Interviewer: The target is a GTP-binding protein TrmE N-terminal domain-containing protein, possibly just one domain of it: MPFRLEAGVNRSIVPGETIAAISTAAGEAAIALVRISGEDAIAVADKIFRGKQRASDLQSHTQHLGEIIEDGVTIDQAMLAVHRAPTSYTGEDLVEISCHGGTLVTTKVLETCLRAGARAARPGEFTERAYLNGAAHRDHRACRSVDGFSRGRNFAG

The starting design is a 92-residue minibinder: SDDFEMPSEPESEEDLEKSAKQFKKYVKDEKDLKKALAKLAKSLKGPKFKKALKEAFKAAKKSGSSKYILMMEIFVRNARRYKERKAAKAAQ

Co-folded model of the target and the binder:
């Protein structure tokens, strides 16, 4: 006899779960971007990134040249950036791996992140977390001049 | 042997200038790329920035070094994002 969960238990958000995805901005040159976000994002990066410093030792908002490694084998050269909560796109600890473009290499880098402990992100999940955590734009409303009077160049809205 | 690092989110043209100079310093044995990076570092505030960027990117590709190409592509992305953030801030 399974009990049903009562109304009022909201499990639509799993805060902190570590997700990864390929993220390629339109119009970028031939680099691929793989992102990792969540509670263990930096720990995942530590397992797979070989540089002069460990990912966990990097200053926030710096990026560093190194290699993505799995089982002693270099997958690709990459630049790895760390953005610590709350000052990241998602509002969580966020790691960005910029690597050579090309479907095979990029897919291997993502798979390496997944084997190191990340889950594949659902479509739109990075943006959803950014919104829910208020990380980017939601509470940053510029005040507009909306009074209907021109003070030089303003227009009524 | 040497590490290469730069700000992931440059906050000024000076950050980009320093990044270009660090990149130039990191590059060995690629004379055309070093020259292009030197010009790029001097062009970050001027009308020649776009041309200097194209020249540096072309030199990186000509080098045949996948590492220098990657580093150049990331520099380009960071510079473009910086200018976009700066423009967005000025519009507010």
């Amino acid at each position: 006899m399974p009990f049903r969960l009562e109304a009022g238990v909201n499990r639509s958000i799993v805060p902190g779960e570590t997700i990864a995805a390929i993220s390629t901005a339109a119009g970028e040159a031939a680099i691929a971007l793989v992102r990792i976000s969540g509670e263990d994002a930096i720990a995942v990066a530590d397992k797979i990134f070989r540089g002069k410093q460990r990912a966990s030792d990097l200053q926030s908002h710096t990026q560093h040249l190194g290699e993505i490694i799995e089982d002693g084998v270099t997958i690709d050269q990459a630049m790895l950036a760390v953005h610590r909560a709350p000052t990241s796109y998602t509002g969580e600890d966020l790691v960005e791996i910029s690597c050579h473009g090309g479907t095979l290499v990029t897919t291997k880098v993502l798979e390496t992140c997944l084997r190191a402990g990340a889950r594949a992100a659902r479509p739109g999940e990075f943006t959803e977390r950014a919104y829910l955590n208020g990380a980017a734009h939601r509470d940053h409303r510029a005040c507009r001049s909306v009074d209907g009077f021109s003070r030089g160049r303003n227009f009524a809205g | 042997s040497d590490d290469f690092e730069m700000p992931s989110e440059p906050e000024s043209e000076e950050d980009l200038e320093k990044s270009a100079k660090q990149f130039k310093k990191y590059v060995k044995d690629e004379k055309d790329l070093k020259k292009a990076l030197a010009k790029l570092a001097k062009s970050l505030k001027g009308p020649k920035f776009k041309k200097a960027l194209k020249e540096a990117f072309k030199a990186a590709k000509k080098s045949g070094s996948s590492k220098y190409i990657l580093m150049m592509e990331i520099f380009v992305r960071n510079a473009r994002r910086y200018k976009e953030r700066k423009a967005a801030k000025a519009a507010q």

How does it sit on the target?

Designer: All structures and binding outcomes here are computed, with nothing measured in an assay. The binder's F4, M6 and S8 form backbone hydrogen bonds with L65, Q63 and H61 along a target strand, and binder Y26 also rests against L65. The binder's fourth helix lies across the target's strands: L70 meets target A78, C99 and H100, and I74 meets target M79 and S98. Further along that helix, R77 and N78 hydrogen-bond to target S98 and Q63, respectively. This design is our initial reference, the one to beat.

Interviewer: If M6->F goes into the binder, is the complex more or less stable?

Designer: Less stable, by prediction. Phenylalanine keeps the backbone bond to target Q63 and the contact with M79, and adds packing against Q63. Those contacts don't explain the loss, though flexible methionine may fit better than a rigid ring.

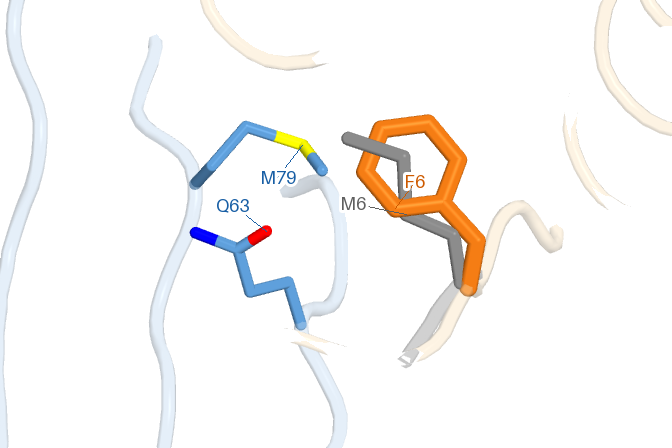
Binder M6->F beside target Q63 and M79, with the old side chain gray, the new one orange and target residues blue. Dashes in these pictures mark polar contacts in a single prediction; the description keeps to bonds found in a majority of the models.

Interviewer: How does R80->K affect the thermodynamic favourability of binding?

Designer: It is predicted to be about unaffected, so the reference stays. This fourth-helix arginine only grazes target E28, and lysine keeps the charge without finding a lasting partner.

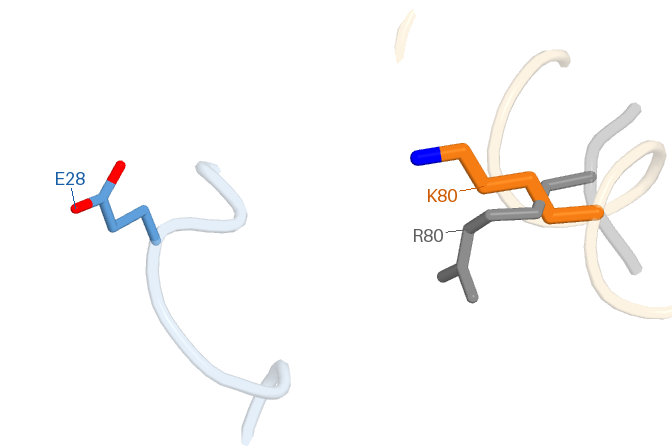
Binder R80->K near target E28.

Interviewer: Can a variant with Y26->W and R77->Y out-bind the reference?

Designer: No, it is predicted to fall short. Tryptophan in the first helix still meets target L65. Tyrosine at 77 lies against target A25, A29, I31 and L33, but gives up arginine's contact with E28 and hydrogen bond to S98. The binder also shifts. Losing those polar partners may matter, but the mutations aren't separated.

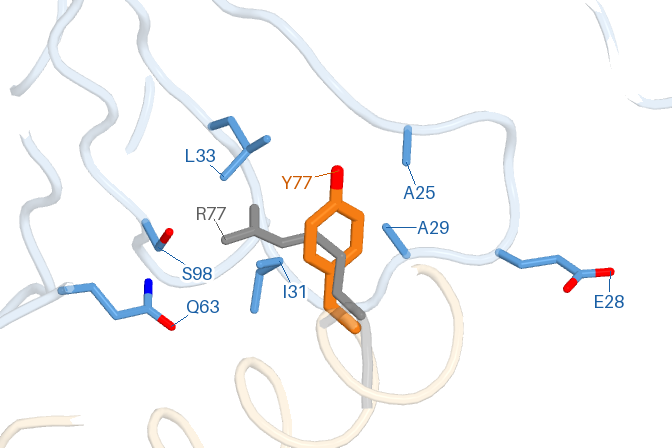
Binder R77->Y among target A25, E28, A29, I31, L33 and S98.

Interviewer: Do M6->K, L70->I and E73->K make this a weaker binder?

Designer: Yes, far weaker in the prediction. The variant has no reliable placement, so its contacts can't be read. The original residues touch target M79, the patch around C99, and A29 and I31, respectively. Putting lysines beside hydrophobic groups while reshaping position 70 may disturb too much at once.

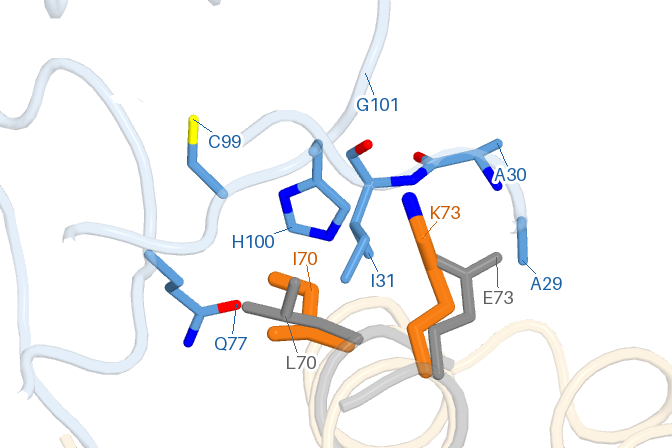
Binder L70->I and E73->K, overlaid on the reference pose, near target A29, I31, C99 and H100.

Interviewer: With E73->D alone, is the complex more or less stable?

Designer: About equally stable, as modelled, so glutamate stays. The shorter aspartate loses target A29 but still reaches I31, suggesting that the A29 contact contributes little.

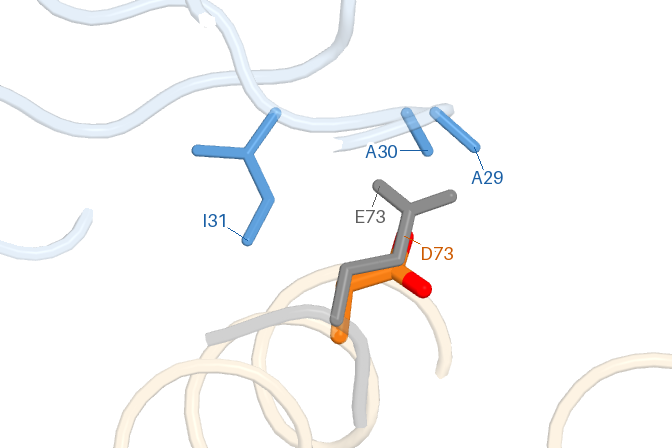
Binder E73->D beside target A29, A30 and I31.

Interviewer: What do P7->Y and I74->H do to the favourability of binding?

Designer: It is predicted to go down. Position 7, in the binder's strand, only brushes the target either way. Histidine at 74 keeps target M79 and hydrogen-bonds to Q63 and S98, but binder R77 loses its bond to S98, and binder E5 its bond to target H64. A polar ring may compete for partners where isoleucine simply fills space, although tyrosine could share the blame.

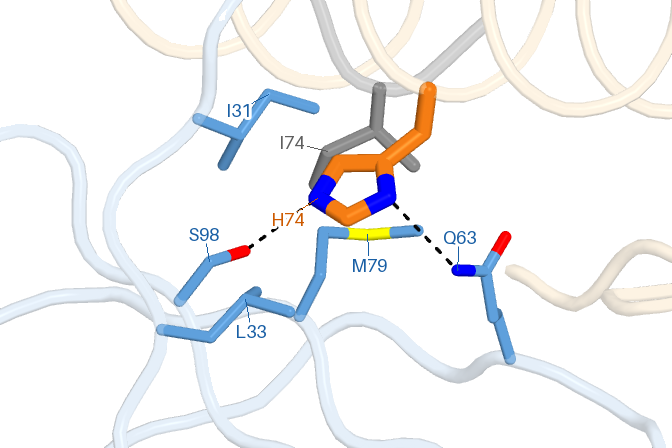
Binder I74->H among target I31, L33, Q63, M79 and S98.

Interviewer: Can P7->T, F57->M and L70->I together out-bind the reference?

Designer: No, the computed binding falls short. Threonine remains peripheral, and methionine in the third helix loses a faint contact with target A29. Isoleucine at 70 keeps target H100 but trades A78 and C99 for I31 and M79. Its branching near the backbone may suit this helical site less well than leucine's shape, but this round doesn't isolate that.

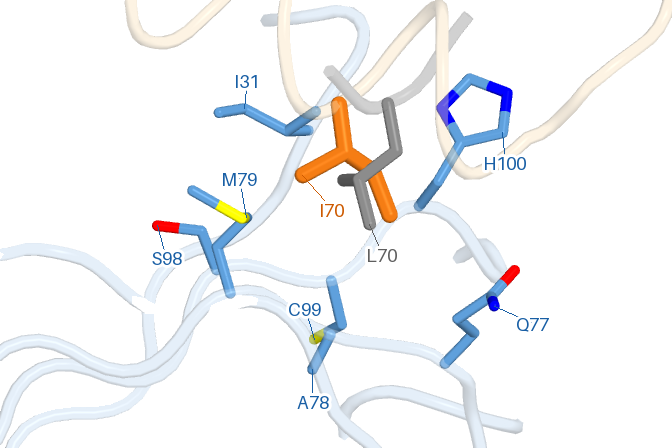
Binder L70->I among target I31, A78, M79, C99 and H100.

Interviewer: Do D3->T, S66->L and E73->I weaken binding?

Designer: Yes, it is expected to be weaker. Threonine in the opening loop still meets target K52, but without aspartate's complementary charge. Leucine at 66 rests on target H100, where serine only skims Q77, and isoleucine at 73 retains just target I31. Binder S8 also stops packing against target H61. Losing the charge beside K52 is one possible cause among several.

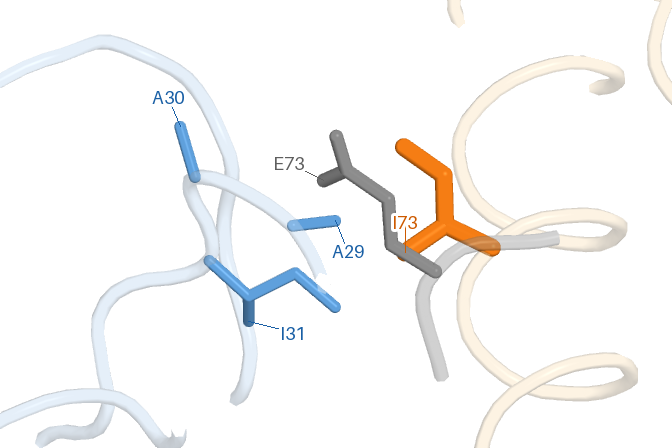
Binder E73->I beside target A29, A30 and I31.

Interviewer: If P7->K goes in, is the complex more or less stable?

Designer: More stable, by prediction, and this becomes the reference. Lysine, like proline, only brushes target H61, T62 and Q63. Binder E5 loses its hydrogen bond to target H64, and binder S8 its packing against H61, so the contacts don't explain the gain. Removing proline may relax the strand. Tyrosine and threonine remove it too, but their companion mutations could mask any benefit.

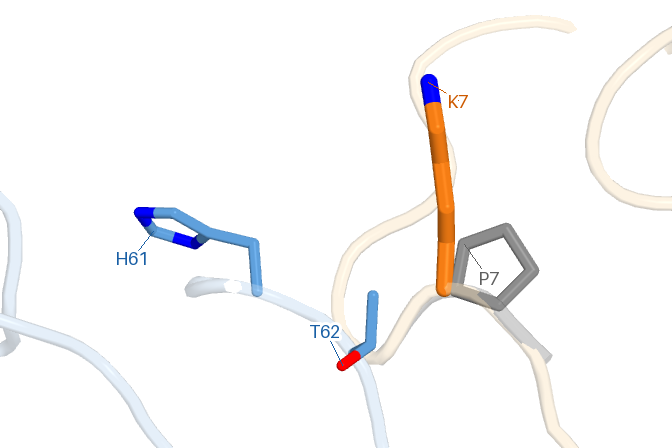
Binder P7->K near target H61 and T62.

Interviewer: How does the favourability of binding respond to E5->S, K67->R and L70->G?

Designer: It is predicted to drop sharply, and no dependable bound arrangement emerges. In the reference, binder E5 lies against target T62 and H64, and binder K67 against target L65 and Q77. Glycine at 70 removes the side chain covering target A78, C99 and H100, and tends to loosen helices. That makes it my main suspect, though the other mutations may contribute.

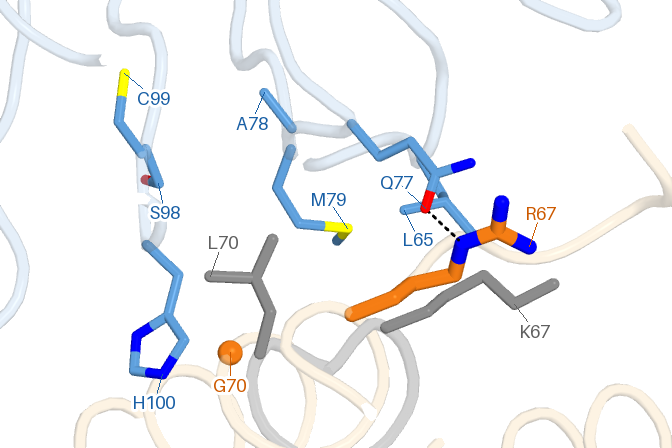
Binder K67->R and L70->G near target L65, Q77, A78, C99 and H100.

Interviewer: Can a variant with N78->E, R80->E and K89->R out-bind the reference?

Designer: Yes, it is predicted to, and all three fourth-helix mutations carry forward. Glutamate at 78 preserves the hydrogen bond to target Q63, while 80 and 89 have no persistent partners before or after. Binder L70 gains target I31, and binder S8 trades a hydrogen bond to target H61's backbone for packing against H61 and T62. Glutamate may be a better acceptor for Q63, but no single mutation can take the credit.

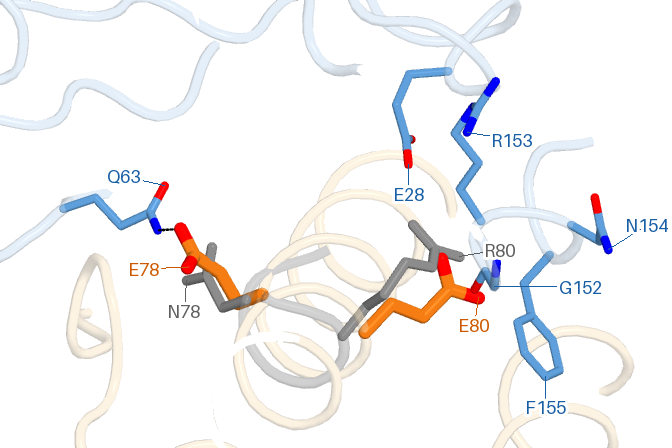
Binder N78->E and R80->E with target E28, Q63 and R153.

Interviewer: Do E73->A and E80->R make it a weaker binder?

Designer: No, predicted binding is essentially unchanged, and neither is kept. Alanine loses target A30 but retains I31. Position 80 still has no steady partner, while binder R81 now sits near the like-charged target R144. Unless the effects cancel, neither glutamate seems essential.

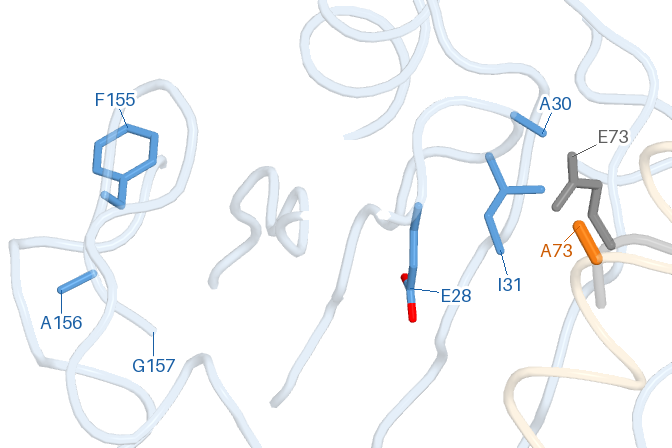
Binder E73->A near target E28, A30 and I31.

Interviewer: Would K61->L leave the complex more or less stable?

Designer: Less stable, as modelled. Neither residue at this third-helix position holds on to the target, yet the binder shifts and its M71 loses contact with target L65. The effect looks indirect, perhaps through altered packing among the binder's helices.

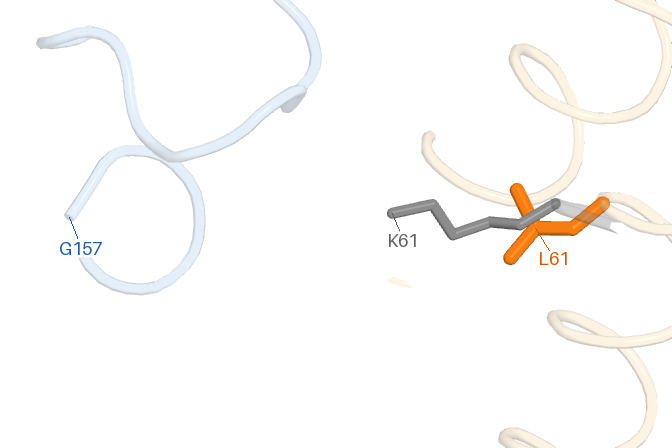
Binder K61->L with target G157.

Interviewer: How do R81->E and E84->N affect the favourability of binding?

Designer: It goes up in the prediction, and both join the reference. Neither fourth-helix position makes lasting contact before or after. Binder M71 loses target L65, and binder E9 comes near the like-charged target E96, so the contacts don't account for the gain. Reversing the charge at 81 might ease repulsion from target arginines, but that is an inference from a paired change.

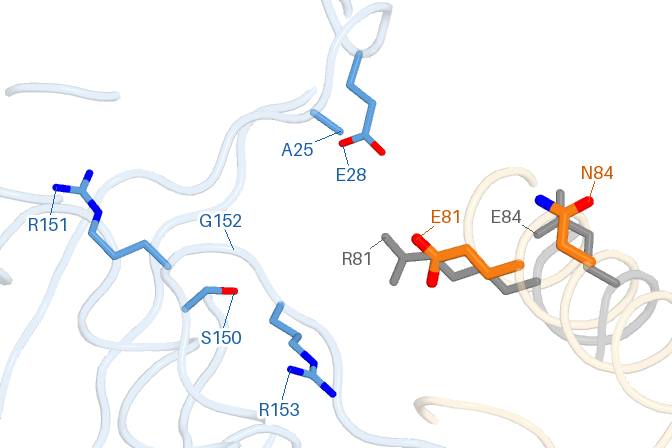
Binder R81->E and E84->N with target A25, E28, R151 and R153.

Interviewer: Can the E9->P variant out-bind the reference?

Designer: No, it is a predicted tie, so glutamate stays. Proline in this loop removes the negative charge near target E96, but gives up packing against H83 and only skims R141. Binder S8 loses its packing against target H61 and its hydrogen bond to H83, while binder M71 regains target L65. The gains and losses may cancel.

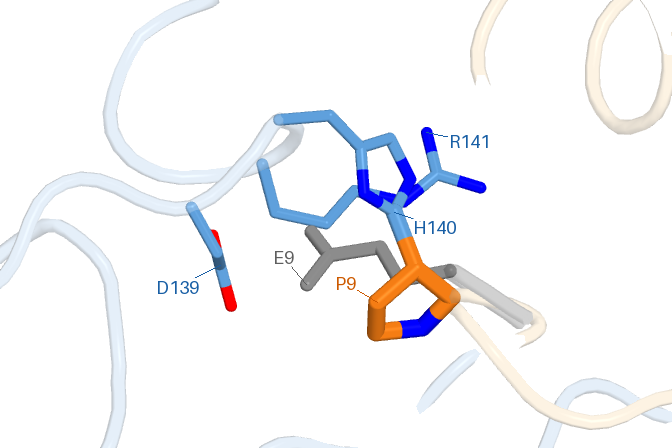
Binder E9->P, with the earlier binder overlaid on the new pose, near target D139, H140 and R141.

Interviewer: Which design comes out best overall?

Designer: The one carrying P7->K, N78->E, R80->E, R81->E, E84->N and K89->R. It is predicted to bind far better than the start, with a confidently modelled interface.

Its sequence is: SDDFEMKSEPESEEDLEKSAKQFKKYVKDEKDLKKALAKLAKSLKGPKFKKALKEAFKAAKKSGSSKYILMMEIFVREAEEYKNRKAARAAQ

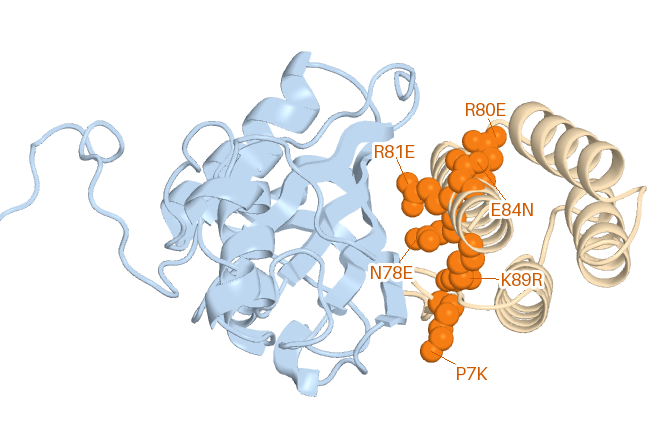
The whole final complex, with the target pale blue, the binder pale orange and side chains that differ from the start as orange spheres.

Interviewer: So what does this target want from a binder?

Designer: The predictions favour backbone pairing from binder positions 4, 6 and 8 to target L65, Q63 and H61. Phenylalanine at 4 and methionine at 6 cover target M79, and lysine is preferred to proline at 7.

On the fourth helix, they favour hydrophobic leucine at 70 and isoleucine at 74, over the target surface around M79 and C99. Polar partners follow, with arginine at 77 for target S98 and a hydrogen-bonding residue such as glutamate at 78 for target Q63. Binder positions 73 and 80 look more tolerant, and glutamate at 81 with asparagine at 84 helps without steady contact.

They disfavour phenylalanine at binder position 6 and leucine at 61. With less certainty, because the mutations come in groups, they also argue against isoleucine or glycine at 70, histidine at 74 and tyrosine at 77.